# Fitting a nanobody to a DUF4160 protein

How can a binder grip a surface where charged and greasy side chains lie side by side? Covering hydrocarbon is usually favorable, but covering a charge costs energy unless a partner replaces the water around it. A largely helical patch on a DUF4160 domain-containing protein from Cyanophyceae poses this problem for a 126-residue nanobody.

Target: MPTILYIRGWRLFFYSNEGTEPIHIHAQKAEKDCKYWLNVASYEIQEAYSYNMSGKDTREVRKIILQNFDDIVEEWERVFGGQ

Starting nanobody: QVQLVESGGGSVQAGGSLRLSCAASGNTSSILFMGWFRQAPGKEREGVAALLTRWGITYYADSVKGRFTVSLDNAKNTVYLQMNSLKPEDTALYYCAATTKFRRNLALDPDYYKYWGQGTQVTVSA

Predicted complex (target, then binder):
């Protein structure tokens, strides 16, 4: 699984077998794990799931995802875009 | 690899309409934005309209909002610019352009686009 970003201990990545799903991002830091859907039209994110994450962890990871939204969209399309 | 070919330019009187077409070929699967740009003599190239191809989201310069509509035919890999209520100040060489980059605030910035057509002339007489 290629790492897209590594910021403040958070590894942001895609699984290679999930390219047919709606655009999303996984984030992991130690035992903490989450997945967020990206709404490209509204520039919003929605939690798909989280594991072992505090409220502070959630605020931090959401900030990282939103700050890097455009890069995540670009990389998703590079990896999975192909018509 | 991406080739862009514009068509549909011409001369019309003020108040008239034209429809420009831009056929894309080559490695088009990685394109995120397609857009229309124009350049009048002695002026810088400026963004007119753009479309985020996968999601259908459109962007317009303030000077053309309500008059121009950008659209995409995915089956033909063709983007269109419907230009209504044309004014003499719309006279310019119109270019089709494409990019693989995603920066939402740069949709109408010509420096952000990698692939360019050769242009089609639009002339609007008073």
């Amino acid at each position: 699984m290629p790492t897209i970003l590594y910021i403040r201990g958070w590894r942001l990545f895609f699984y290679s077998n999930e390219g047919t799903e709606p655009i999303h991002i996984h984030a992991q830091k130690a035992e903490k794990d989450c997945k967020y859907w990206l709404n490209v039209a509204s520039y919003e994110i929605q939690e798909a799931y989280s594991y072992n994450m505090s409220g502070k962890d959630t605020r931090e990871v959401r900030k990282i995802i939103l700050q890097n939204f455009d890069d995540i969209v670009e990389e998703w399309e590079r990896v999975f875009g192909g018509q | 690899q991406v080739q862009l070919v514009e068509s549909g330019g011409g001369s019309v009187q003020a108040g008239g309409s034209l429809r420009l077409s831009c056929a894309a070929s080559g490695n088009t699967s990685s394109i995120l934005f397609m857009g229309w740009f124009r350049q009048a003599p002695g002026k810088e190239r400026e963004g007119v309209a753009a479309l985020l191809t996968r999601w259908g989201i459109t962007y317009y310069a303030d000077s053309v909002k309500g008059r121009f509509t950008v659209s995409l035919d995915n089956a033909k890999n063709t983007v269109y610019l419907q230009m209504n209520s044309l004014k003499p100040e719309d006279t310019a060489l119109y270019y089709c352009a494409a990019t693989t980059k995603f920066r939402r605030n740069l949709a109408l910035d010509p420096d952000y686009y990698k692939y360019w057509g050769q242009g089609t002339q639009v002339t609007v007489s008073a």

The structures are computed, and effects on binding are judged from those predictions rather than measured. Numbering is sequential along each chain, not by an antibody scheme. Every swap is in the nanobody, whose binding loops are CDR1, CDR2 and CDR3, and each mutant is built from and compared with the best design so far.

## 1. Positions 32 and 55

The starting design has no reliable placement on the target, so its contacts are unknown. What follows from swapping L to K at position 32 in CDR1 and W to F at position 55 in CDR2?

Result: The predicted effect is negative, and the start is retained. The placement stays uncertain, so contacts cannot explain the loss.

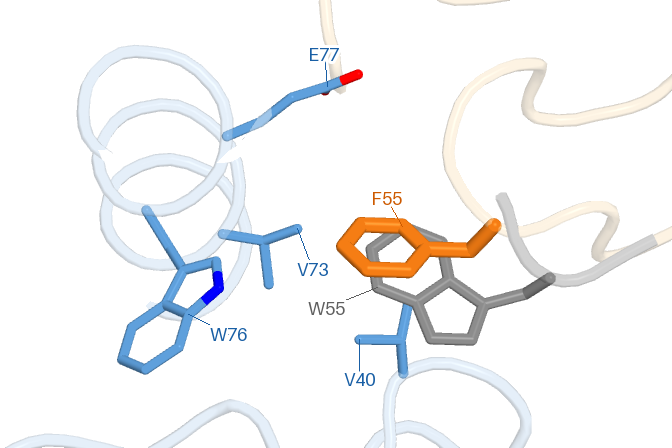
W to F at position 55 near target V40, V73, W76 and E77, with the old side chain gray, the new one orange and target residues blue. These views use one predicted model apiece and draw its polar contacts as dashes; the discussion ignores those that don't recur across predictions.

## 2. Position 112

Swapping Y to F at position 112 in CDR3, which has no established contacts, removes one hydroxyl group. Does it matter?

Result: The swap is predicted to boost binding and is carried forward. The nanobody now settles into a credible pose, yet F112 has no consistent target contact. The effect may be indirect, perhaps through the shape of CDR3.

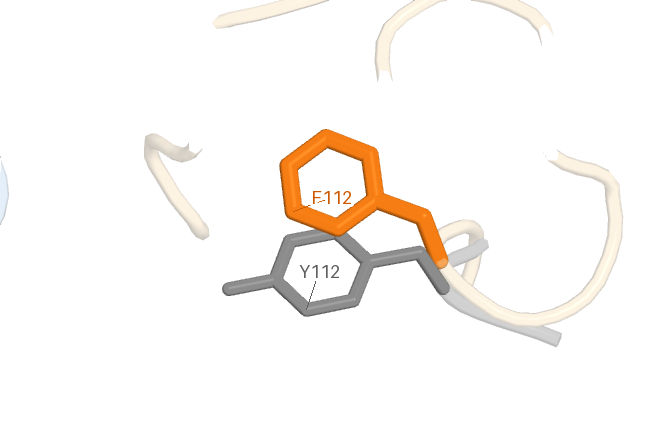
Y to F at position 112, with no target residue close enough to draw.

## 3. Positions 57 and 104

Binder I57 in CDR2 rests against target A41, while binder R104 in CDR3 lies against target Y43 and hydrogen bonds to it. How does a mutant with I to Y at position 57 and R to N at position 104 fare?

Result: Predicted binding falls sharply, and both swaps are dropped. No dependable pose remains. Tyrosine may crowd the site, or asparagine may be too short to stand in for arginine.

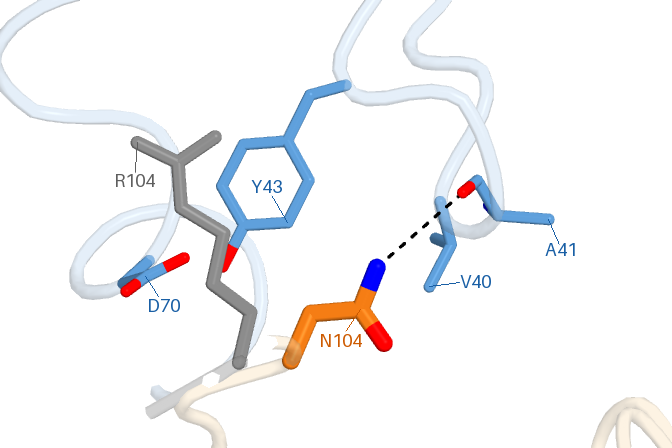
R to N at position 104, with target V40, A41, Y43 and D70.

## 4. Position 102

Binder F102 in CDR3 nestles against target V40, D70, V73 and E74, and a backbone hydrogen bond also links it to E74. What does F to L at position 102 do?

Result: It is predicted to diminish binding, so phenylalanine stays. The pose becomes uncertain. Leucine is also hydrophobic, which suggests that the ring's size and flat shape matter here.

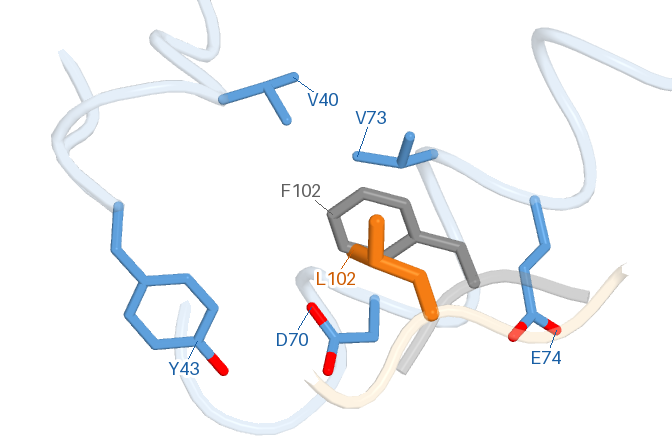
F to L at position 102, with target V40, Y43, D70, V73 and E74.

## 5. Position 55

Binder W55 covers target V40, V73 and E77. What happens with W to Y at position 55, a smaller ring bearing a hydroxyl?

Result: The predicted effect is positive, and this mutant becomes the best design so far. Y55 gives up target V73, keeps V40 and E77, and adds a hydrogen bond to E77. Tyrosine plausibly suits a spot where a greasy residue borders an acid.

Other contacts shift too. Binder I57 reaches target V40, and binder R54 leaves target E77 to lie against G81 and hydrogen bond to its backbone. Binder K101 loses a salt bridge to target E74.

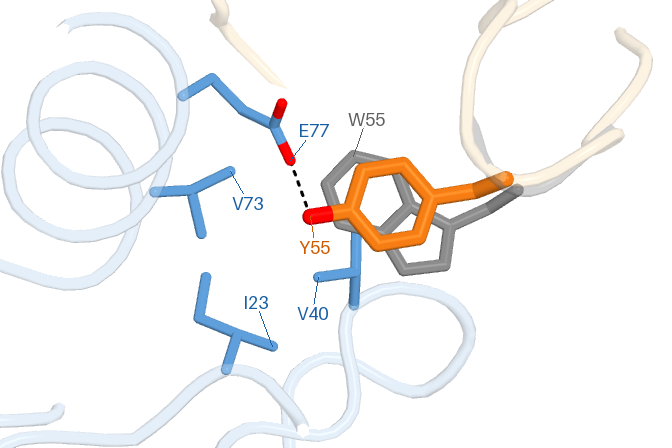
W to Y at position 55, with target I23, V40, V73 and E77.

## 6. Position 102

The ring of binder F102 now contacts target V40, Y43, D70, V73 and E74. With both acids and valines nearby, how does F to R at position 102 turn out?

Result: The swap is predicted to diminish binding greatly and is discarded. The nanobody cannot be placed with confidence. Any attraction to the acids apparently fails to compensate for removing a ring from the valines.

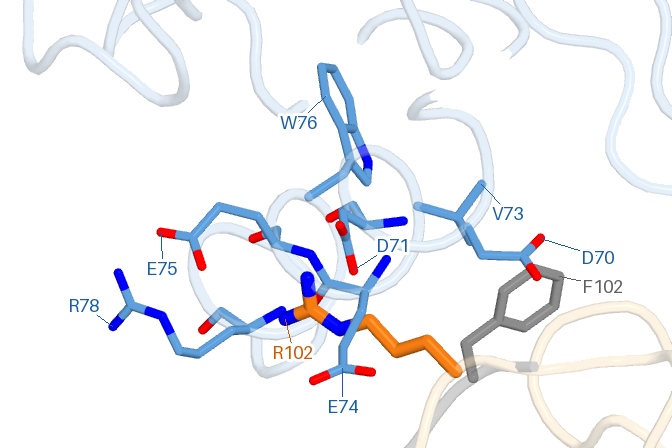
F to R at position 102, laid onto the earlier design's pose, with target D70, D71, V73, E74 and their neighbors.

## 7. Positions 30 and 52

Binder S30 in CDR1 has no lasting target contact, and binder L52 in CDR2 only grazes target V40. What comes of S to R at position 30 together with L to A at position 52?

Result: A large boost in binding is predicted, and both swaps are kept. R30 merely brushes target R78, and A52 makes no regular contact. Elsewhere, binder R54 returns to target E77, binder Y55 gains target V73, and binder R104 gains target F69. A smaller residue at 52 may let the loops settle closer, though this mutant alone cannot separate the swaps.

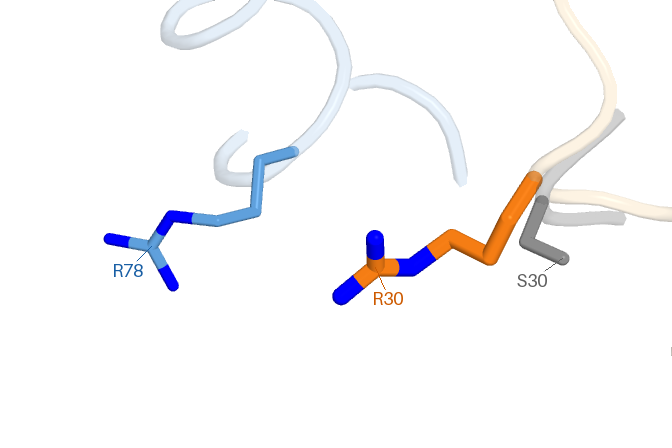
S to R at position 30, with target R78.

## 8. Positions 32 and 104

Binder L32 leans on target E77. Binder R104 lies along target Y43, F69 and D70, with a salt bridge and a backbone hydrogen bond to D70. What is the effect of L to P at position 32 with R to Q at position 104?

Result: The predicted effect is strongly negative, so neither is adopted. P32 hardly reaches target E77. Q104 keeps target Y43 and the backbone bond to D70, and adds a hydrogen bond to the backbone of V40, but loses F69 and the salt bridge. The missing charge or a loop distorted by proline could be responsible.

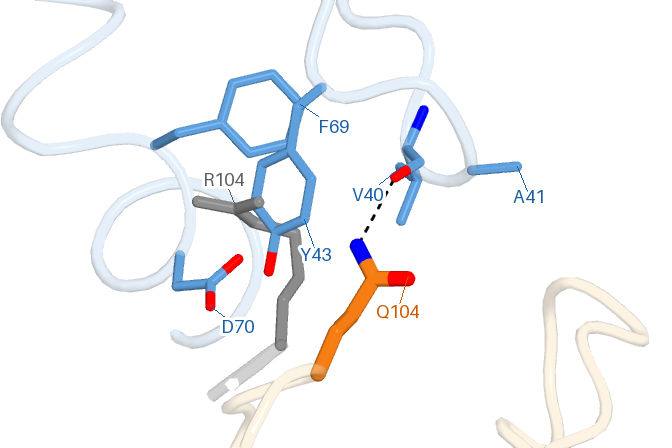
R to Q at position 104, with target V40, A41, Y43, F69 and D70.

## 9. Positions 103 and 104

Binder R103 in CDR3 rests on target D70 and forms salt bridges to D71 and E74, while binder R104 pairs with target D70. What if the swaps are R to L at position 103 and R to L at position 104?

Result: Predicted binding drops steeply, and the arginines stay. The model no longer finds a convincing pose. Leucines cannot pair with the three acids, a likely cause, although each position's share is unknown.

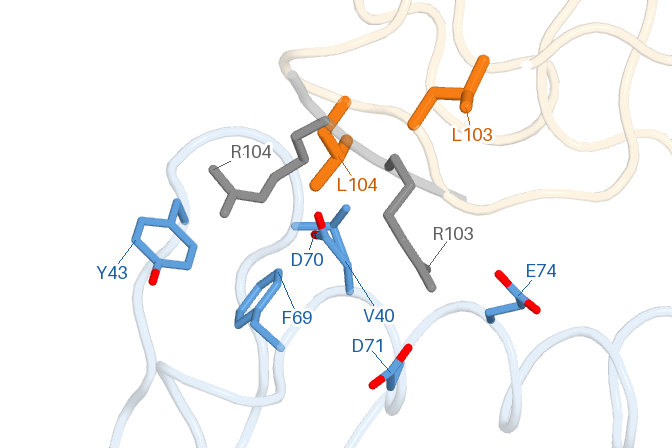
R to L at positions 103 and 104, laid onto the earlier design's pose, with target Y43, F69, D70, D71 and E74.

## 10. Position 54

Binder R54 in CDR2 lies against target E77 and forms a salt bridge with it. How does the interface respond to R to L at position 54?

Result: This swap is predicted to diminish binding markedly and is set aside. L54 still touches target E77 but cannot balance its charge, probably the main cost. Binder Y55 also loses its packing against target E77, binder R103 against D70, and binder R104 against F69.

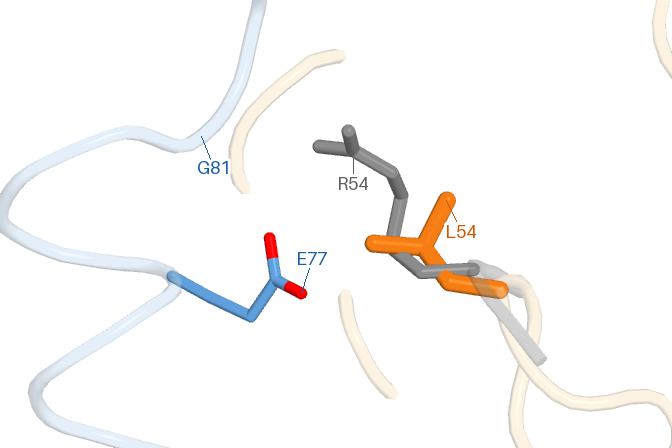
R to L at position 54, with target E77 and G81.

## 11. Position 32

Binder L32 sits against target E77. What changes with L to M at position 32, which is similarly greasy but unbranched?

Result: The predicted effect is negative, and leucine remains. M32 still meets target E77, and binder K101 even gains a salt bridge to target E74, so the contacts do not explain the decline. The branched shape may simply fit better.

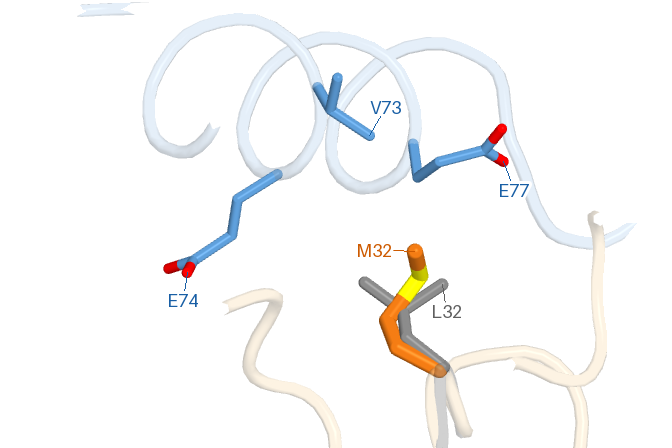
L to M at position 32, with target V73, E74 and E77.

## 12. Position 30

Binder R30 makes glancing contact with target R78, another positive residue. What does the uncharged replacement R to Q at position 30 do?

Result: Predicted binding is essentially unchanged, so the best design so far stands. Q30 skims target E77, R78 and G81, and binder R103 stops resting on target D70. These fringe contacts seem to count for little.

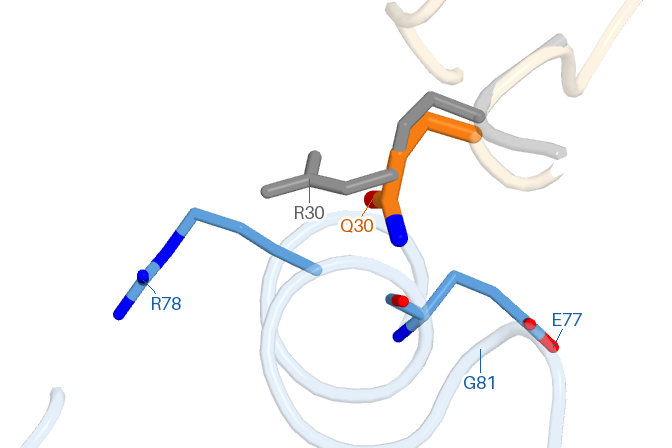
R to Q at position 30, with target E77, R78 and G81.

## 13. Position 54

Binder R54 offers target E77 both packing and an opposite charge. How does R to Y at position 54 compare?

Result: Tyrosine is predicted to diminish binding, though less than leucine, and is not kept. Y54 lies against target E77 without a salt bridge. Binder L32 gains target E74, while binder R103 and R104 lose packing against target D70 and F69, respectively. Two uncharged replacements now point to the value of positive charge here.

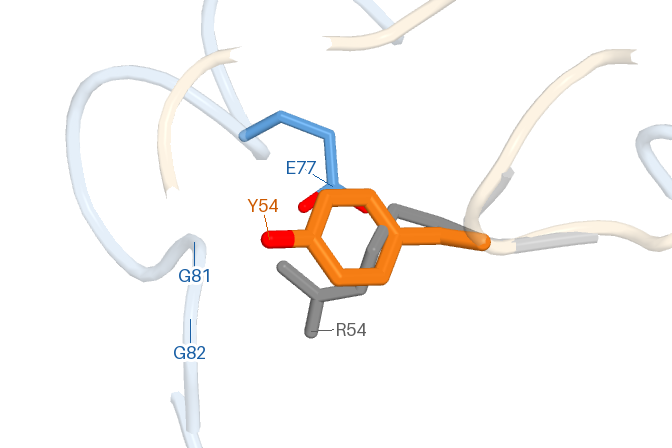
R to Y at position 54, with target E77, G81 and G82.

## 14. Positions 32 and 55

Binder L32 touches target E77, and binder Y55 covers target V40, V73 and E77 while hydrogen bonding to E77. What follows from L to N at position 32 with Y to F at position 55?

Result: The pair has a strongly negative predicted effect and is rejected. N32 still touches target E77, and F55 keeps all three packing partners, but the hydrogen bond is gone. Losing the hydroxyl is a plausible cause, though replacing leucine may also contribute.

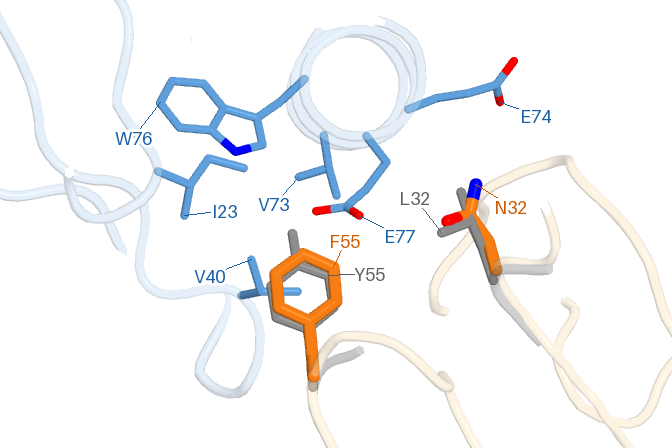
Y to F at position 55 and L to N at position 32, with target V40, V73, E74, E77 and their neighbors.

## 15. Position 30

Binder R30, which grazes target R78, arrived together with A52. What happens when R to S at position 30 restores the original residue?

Result: The predicted effect is neutral, and R30 stays. S30 has no persistent contact, and binder R103 loses its packing against target D70. Since this mutant retains A52 and fares about as well, the large gain in mutant 7 appears to come from L to A at position 52.

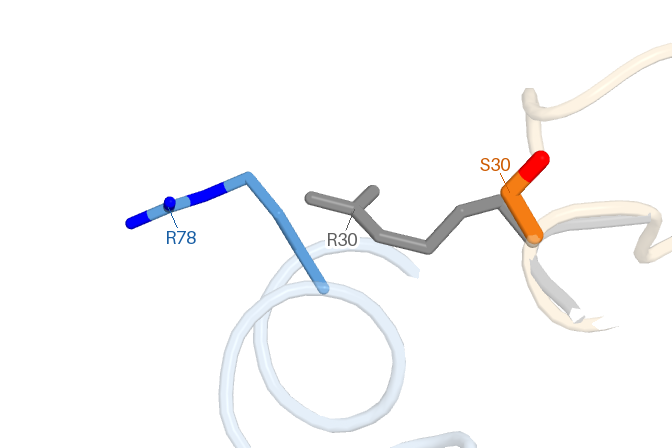
R to S at position 30, with target R78.

## 16. Positions 54 and 103

Binder R54 forms a salt bridge to target E77, and binder R103 to target D71 and E74. How does R to E at position 54 combined with R to Y at position 103 fare?

Result: A severe loss of binding is predicted, and both swaps are dropped. No trustworthy pose emerges. Glutamate would likely repel target E77, and tyrosine cannot form salt bridges, so either could contribute.

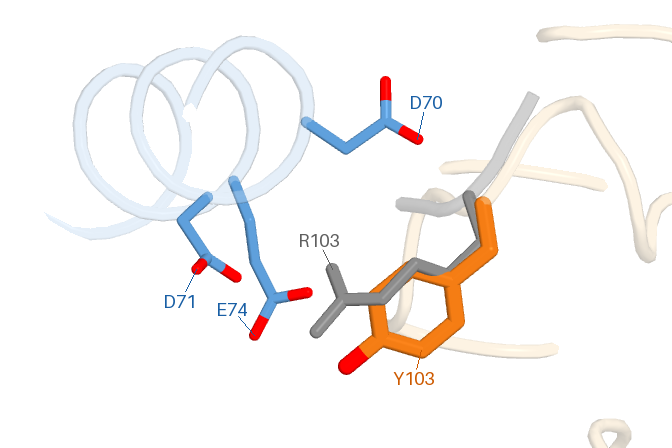
R to Y at position 103, laid onto the earlier design's pose, with target D70, D71 and E74.

## 17. Positions 30 and 101

Binder R30 brushes target R78, and binder K101 in CDR3 only just reaches target E74. What do R to S at position 30 and K to R at position 101 do together?

Result: Predicted binding holds about level, and neither swap is taken up. S30 and binder R103 behave as in mutant 15, and R101 only grazes target E74. Either positive side chain seems acceptable at 101.

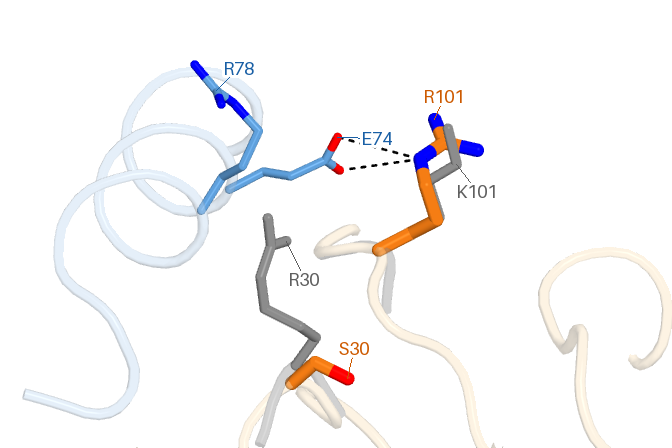
K to R at position 101 and R to S at position 30, with target E74 and R78.

## 18. Position 55

Binder Y55 spans target V40, V73 and E77 and hydrogen bonds to E77. What is the effect of Y to H at position 55, a smaller polar ring?

Result: The swap is predicted to diminish binding, so tyrosine stays. H55 keeps target V40 and the hydrogen bond but no longer packs against V73 or E77, while binder L32 gains target E74. The hydrogen bond alone seems insufficient without a ring that covers the patch.

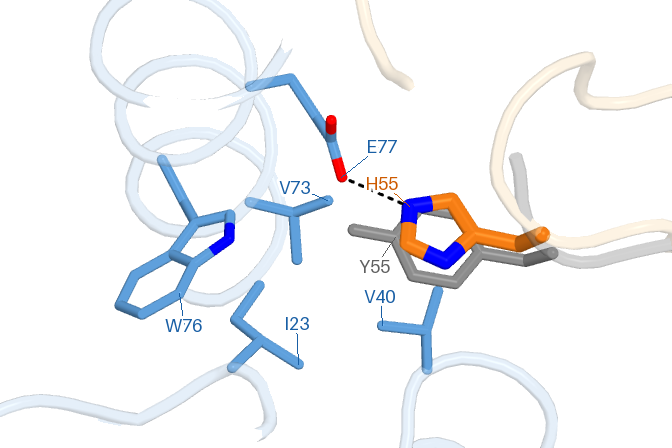
Y to H at position 55, with target I23, V40, V73, W76 and E77.

## 19. Position 30

Binder R30 has only its light contact with target R78. What does R to K at position 30 bring?

Result: No appreciable change in binding is predicted, and arginine is retained. K30 hydrogen bonds to the backbone of target E77, R78 and G81. These bonds may be worth little because water can serve equally well at an exposed edge.

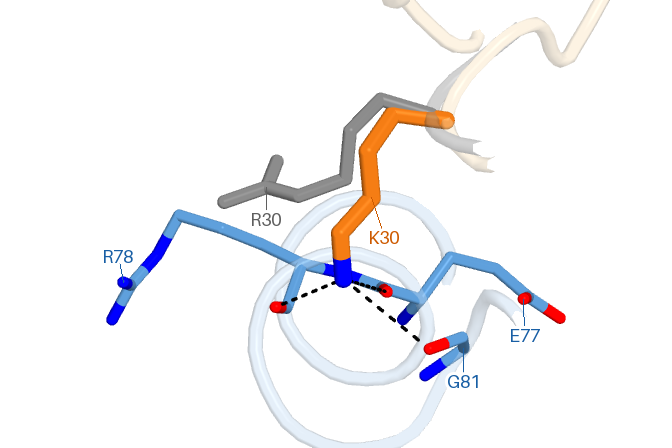
R to K at position 30, with target E77, R78 and G81.

## The final design

The best design overall is mutant 7, with a confidently modelled interface and much better predicted binding than the start. It carries S to R at position 30, L to A at position 52, W to Y at position 55 and Y to F at position 112.

Final nanobody: QVQLVESGGGSVQAGGSLRLSCAASGNTSRILFMGWFRQAPGKEREGVAALATRYGITYYADSVKGRFTVSLDNAKNTVYLQMNSLKPEDTALYYCAATTKFRRNLALDPDFYKYWGQGTQVTVSA

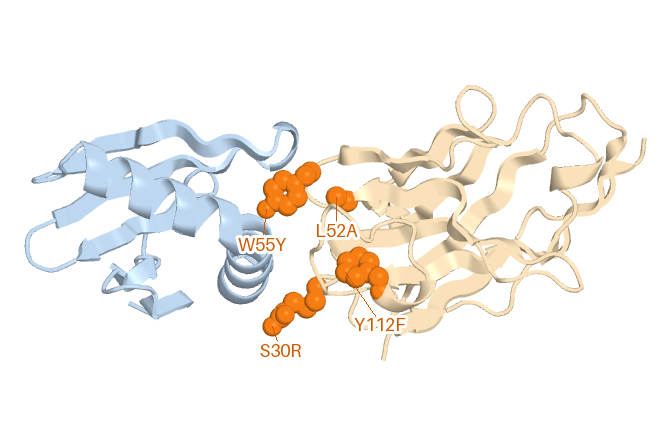
The final complex, with the target pale blue, the binder pale orange and side chains that differ from the start as orange spheres.

## What this target wants

The predictions favor positive charges facing the target's acids, with aromatic rings covering the valines beside them. Binder R54 pairs with target E77. Binder R103 pairs with target D71 and E74, and binder R104 with target D70 while lying along Y43 and F69, although these two arginines are only ever changed alongside another residue.

Over target V40 and V73, the predictions favor phenylalanine at binder position 102 and tyrosine at 55, which also hydrogen bonds to target E77. Binder L32 beside target E77 and binder I57 against target V40 and A41 complete the surface. Alanine at 52 and phenylalanine at 112 appear to help indirectly, while position 30 accepts every residue tried.

The changes to avoid, by these predictions, are removing the charges at 54, 103 and 104, replacing the ring at 102, and trading away tyrosine at 55 or leucine at 32.